Biochemist: The target is leukocyte cell-derived chemotaxin-2: LHVLLLHNFLYTEICLSCFSFSVLAGPWANLCAGKSSNEIRTCDSHGCGQYTAQRNHRPHQGVDVLCSDGSTVYAPFSGMIVGQEKPYKNKNAINNGVRISGRGFCIKMFYIKPIKYKGSIKKGEKLGILLPLQKVYPGIQSHIHIENCDRSDPTVYL

The starting design is a 66-residue minibinder: QNNQGLSPAQRRRAYYQRQYQYLLAELREARANGEDDDEDYLDRLFDQIDFMEFMLANDAEEEEAQ

Where do they meet?

Structural biologist: The binder's second helix lies across target loops carrying H46, R55 to R58, P87 to N90 and Y137, and reaches target strand residues K108 and F110. Its first helix touches target N90, V136 and P138. All structures and binding changes here are computed predictions, not measurements.

Biochemist: What does the binder mutation R44M do?

Structural biologist: R44, in the second helix, rests against target P87, Y88 and F110. Methionine comes out far behind in the prediction. No reliable bound arrangement emerges, which suggests that a greasy chain alone cannot fill this position.

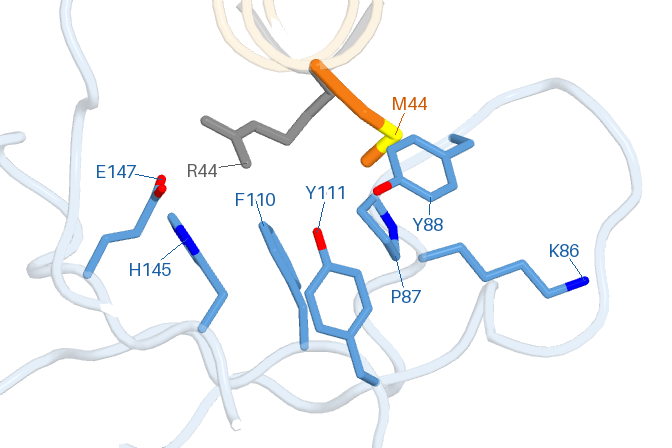
R44M overlaid on the parent's pose near target P87, Y88 and F110, with the old side chain gray, the new one orange and target residues blue. The close-ups each come from a single predicted structure, whose polar contacts are dashed; a bond that most other predictions lack is treated as absent in the text.

Biochemist: What about D40S, F51M and E53V together?

Structural biologist: Along that helix, D40 forms salt bridges with target K108 and R151, F51 touches target H46, Y137 and I140, and E53 hydrogen-bonds to target N56. Predicted binding is reduced. Serine and valine only graze those partners, and methionine loses target I140. The missing salt bridges may matter, but this step cannot separate the causes.

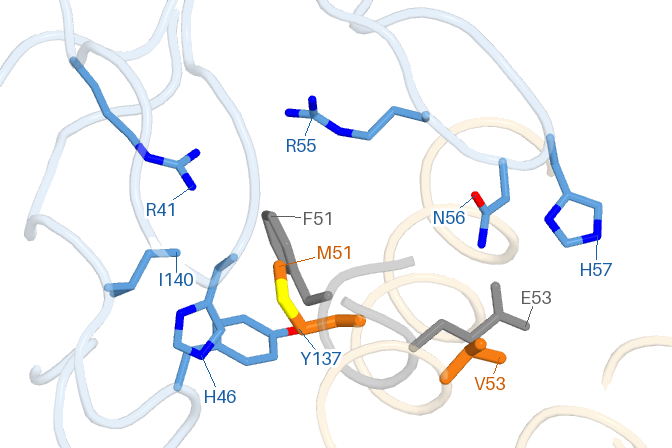
F51M and E53V beside target H46, N56 and Y137.

Biochemist: And E26D, in the first helix?

Structural biologist: E26 lies against target N90 and hydrogen-bonds to it. Aspartate is predicted to weaken binding greatly, leaving the binder's placement uncertain. The charge is the same, so the shorter chain probably lacks the reach for that loop.

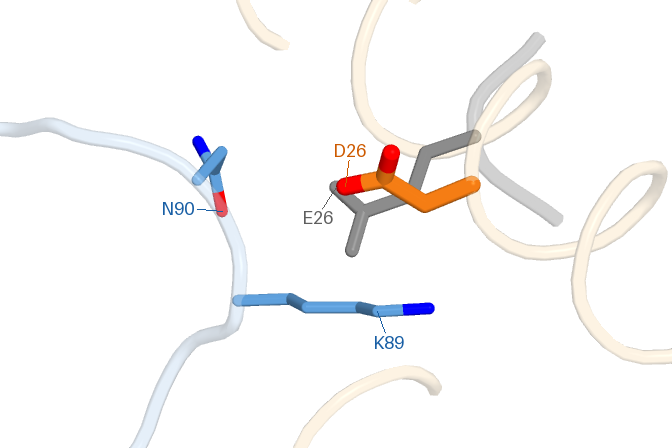
E26D beside target K89 and N90.

Biochemist: How does Q48F fare?

Structural biologist: Q48, midway along the second helix, contacts target Y88 and hydrogen-bonds to target N90. Phenylalanine is strongly disfavored by the calculation, with no dependable docking. Its ring adds bulk and cannot make that bond, and either could be responsible.

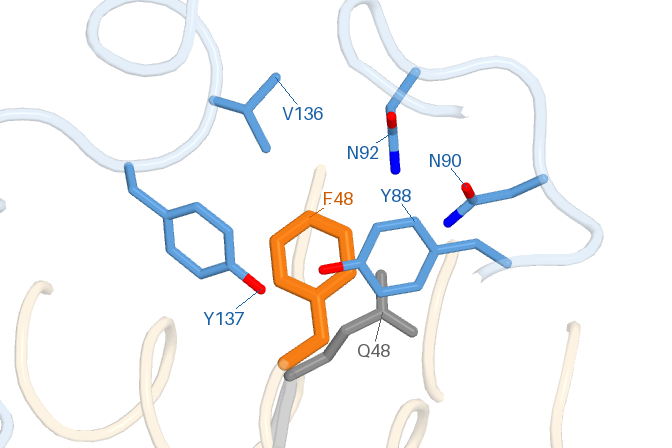
Q48F near target Y88, N90 and Y137.

Biochemist: Suppose R44Y, D47W and E53I are combined?

Structural biologist: R44 sits against target P87, Y88 and F110, D47 pairs with target R55, and E53 bonds to target N56. The trio is predicted to be very harmful. There is no trustworthy complex to inspect, though three large uncharged replacements plausibly suit this polar surface poorly.

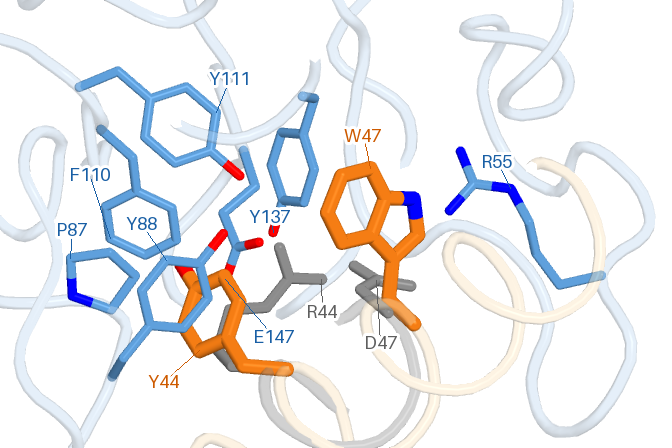
R44Y and D47W overlaid on the parent's pose near target R55, Y88 and F110.

Biochemist: What happens with Y15L and F54L?

Structural biologist: Y15, in the first helix, hydrogen-bonds to the backbone of target V136, while F54, in the second, covers target H46, G47, R55 and N56. Predicted binding is essentially unchanged, and the parent sequence stays. Binder L15 has no steady partner and L54 keeps only target H46, so both rings appear dispensable.

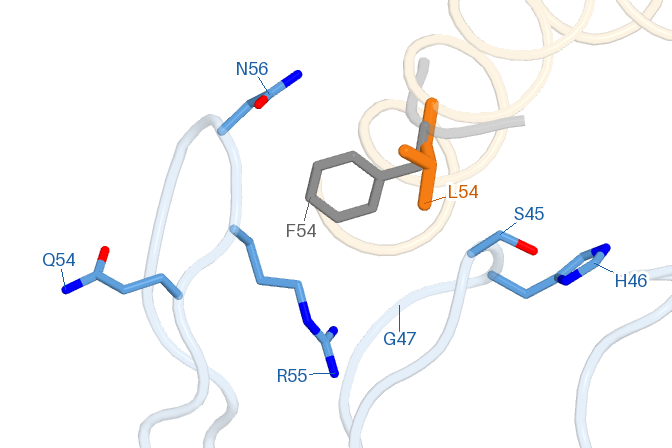
F54L near target H46, R55 and N56.

Biochemist: And E26D with E39R and E53Q?

Structural biologist: Those glutamates engage target N90, R58 and N56, respectively. This variant falls far behind in the prediction and has no clear placement. E26D does that alone, so the others cannot be judged, although arginine facing target R58 could add repulsion.

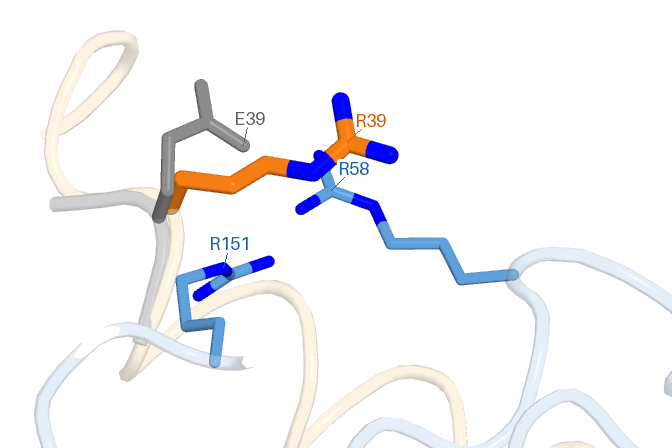
E39R overlaid on the parent's pose near target R58 and R151.

Biochemist: What of Y16M, E26Y and Q48W?

Structural biologist: Y16, in the first helix, touches target P138 and bonds to its backbone. E26 and Q48 both bond to target N90. The calculation strongly disfavors this step and settles on no convincing complex. Replacing both partners of target N90 with bulky rings is one possible cause.

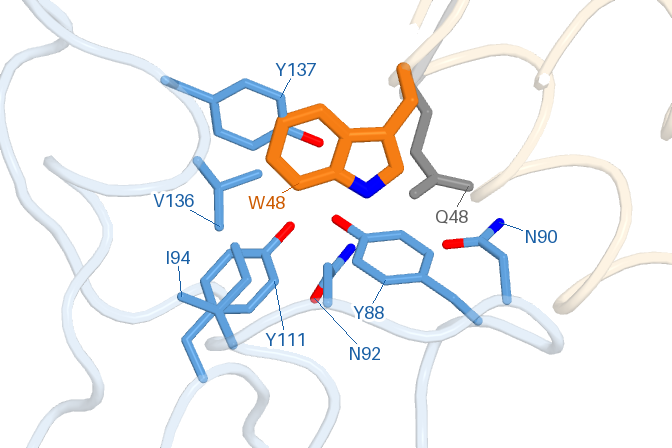
Q48W overlaid on the parent's pose near target Y88, N90 and Y137.

Biochemist: How about R44A with E53K?

Structural biologist: R44 leans on the target patch around F110, and E53 bonds to target N56. Predicted binding is sharply reduced, and the binder's position is unresolved. Alanine may leave that patch uncovered, while lysine brings positive charge toward an arginine-bearing loop.

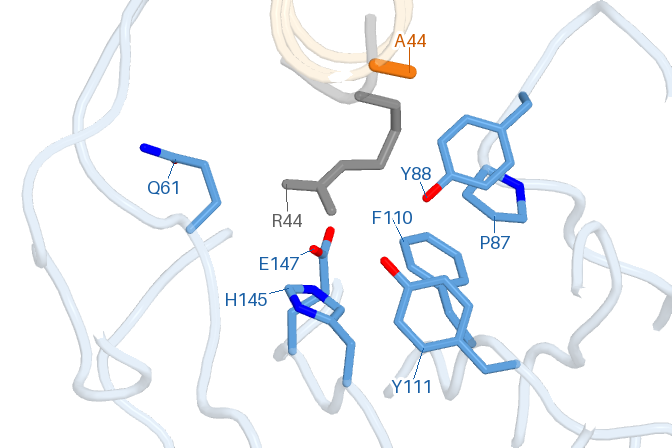
R44A near target P87, Y88 and F110.

Biochemist: What does F51H do alone?

Structural biologist: F51 nestles among target H46, Y137 and I140. Histidine comes out ahead in the prediction and enters the parent sequence. It still touches target H46 and Y137 and adds a hydrogen bond to the former, so a polar ring seems to suit this spot. Elsewhere, binder E53, M55 and N58 gain contacts with target H57, P138 and S45, respectively, while binder Y15 and Y16 lose their backbone bonds.

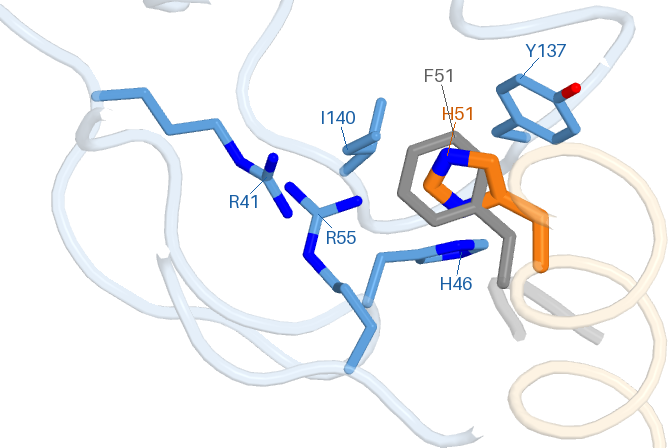
F51H among target H46, Y137 and I140.

Biochemist: From there, what about Y16I and R44H?

Structural biologist: Y16 now only brushes target P138. R44 touches target P87 and F110 and pairs with target E85, but lies near the target's positive K108. The pair is predicted to strengthen binding, and both are kept. Binder I16 has no lasting contact, while H44 rests on target F110 and hydrogen-bonds to target E147. That bond and reduced repulsion may explain the gain, though neither mutation is tested alone.

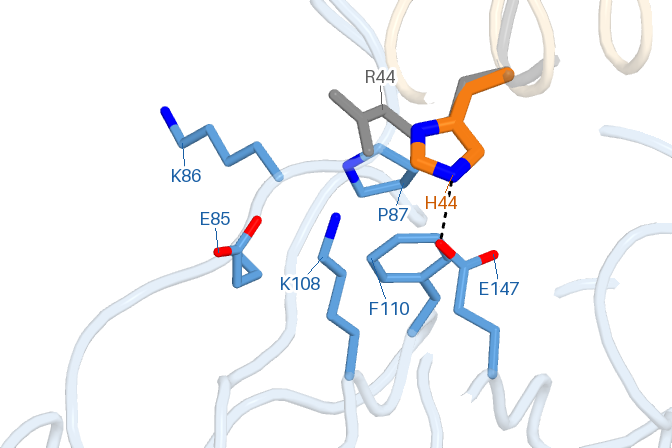
R44H near target K108, F110 and E147.

Biochemist: And H44N at the same position?

Structural biologist: H44 contacts target F110 and E147. Asparagine is predicted to be harmless, but is not adopted. It keeps target F110 and bonds to the backbone of target P87, apparently trading one hydrogen bond for another.

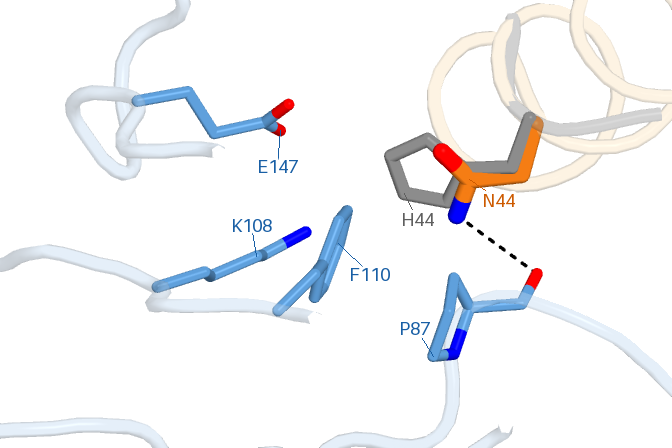
H44N near target P87, F110 and E147.

Biochemist: What comes of F46Q with F54Y?

Structural biologist: Binder F46, in the second helix, lies on target H57 and R58, and F54 on target H46, R55 and N56. Predicted binding is greatly reduced. The binder shifts, putting glutamine against target N56 and H57 and tyrosine against target S45 and H46. Lost packing on target R58 may be the cost, though the added hydroxyl could contribute.

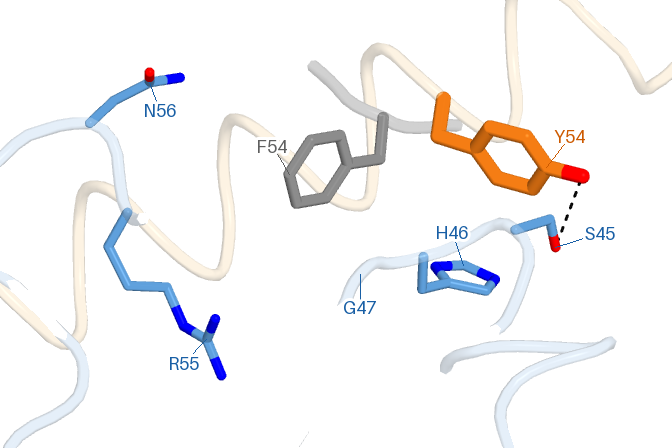
F54Y near target S45, H46 and N56.

Biochemist: And H44K, D47L and M52K?

Structural biologist: H44 bonds to target E147, D47 forms a salt bridge with target R55, and M52, further along the helix, touches target Y137. The set is predicted to weaken binding severely. In a displaced complex, binder K44 meets target K89, L47 meets target P87 and Y88, and K52 hardly reaches target N90. Extra positive charge probably suits this basic site badly.

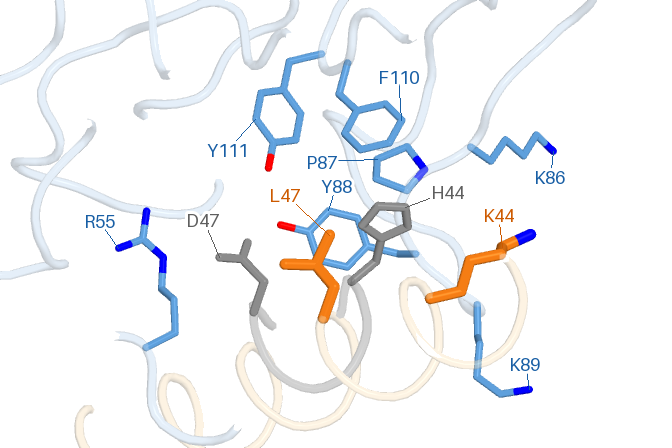
H44K and D47L near target R55, P87, Y88 and K89.

Biochemist: How do D43N, Q48H and D59I fare?

Structural biologist: In the second helix, D43 pairs with target R58 and R151, Q48 contacts target Y88 and N90, and D59 has no steady partner. The calculation favors this step, and all three carry forward. Binder N43 hydrogen-bonds to target R58, while H48 touches target Y88 and Y137 and bonds to the latter. Binder D50 also regains a backbone bond to target H57. A compact polar ring may fit well by the tyrosines, but credit cannot be assigned.

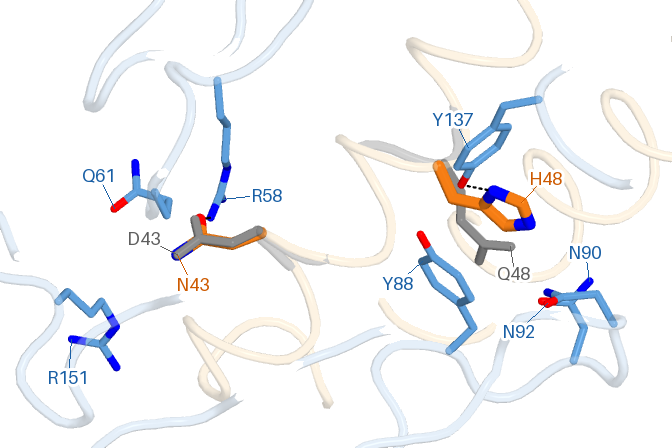
Q48H and D43N near target R58, Y88 and Y137.

Biochemist: What about H44N now, with M55V?

Structural biologist: H44 still meets target F110 and E147, and binder M55, late in the second helix, spans target H46, Y137 and P138. The variant comes out about level in the prediction, so the parent sequence stands. Asparagine again bonds to the backbone of target P87, and valine retains target Y137 and P138, which seems sufficient.

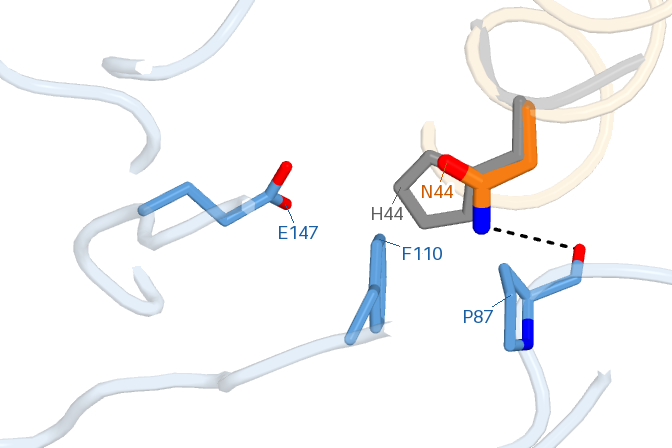
H44N beside target P87, F110 and E147.

Biochemist: And F54A with M55V?

Structural biologist: F54 covers target H46, R55 and N56, and M55 touches target H46, Y137 and P138. Predicted binding is about unchanged, and neither is kept. Alanine holds only target H46, and valine target Y137 and P138, suggesting that this end of the helix needs little bulk.

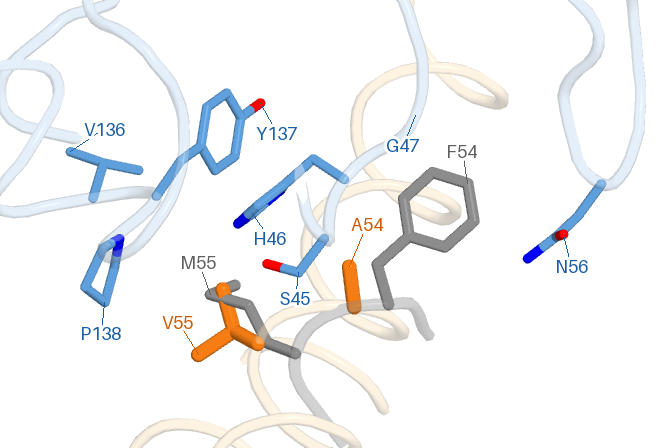
F54A and M55V near target H46, Y137 and P138.

Biochemist: Which design is best overall?

Structural biologist: The one carrying Y16I, D43N, R44H, Q48H, F51H and D59I, which comes out far ahead of the start in the prediction: QNNQGLSPAQRRRAYIQRQYQYLLAELREARANGEDDDEDYLNHLFDHIDHMEFMLANIAEEEEAQ

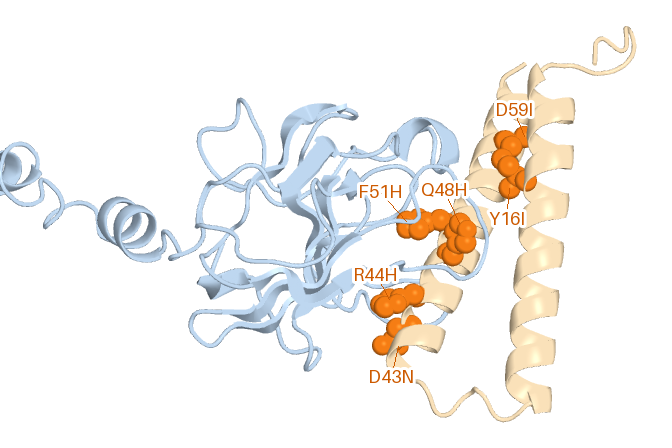
The whole final complex, with the target pale blue, the binder pale orange and side chains that differ from the start as orange spheres.

Biochemist: So what does this target want from a binder?

Structural biologist: The predictions favor a helix whose positions 44, 48 and 51 both pack and hydrogen-bond. Histidine serves at all three, though only at 51 is its benefit isolated, and asparagine also works at 44. Around them, the favored binder keeps E26 reaching the target's K89 loop, D40 and D47 facing positive charges, D50 bonding to the target backbone and F46 against target H57 and R58. Of these, only E26 is tested alone. Binder position 43 can be neutral, 54 and 55 accept smaller nonpolar residues, and the tyrosines at 15 and 16 look expendable.

The predictions argue against aspartate at binder position 26, methionine at 44 and phenylalanine at 48. Less certainly, since the evidence comes from combined mutations, they also disfavor losing the ring at 46 or adding positive charge against this basic site.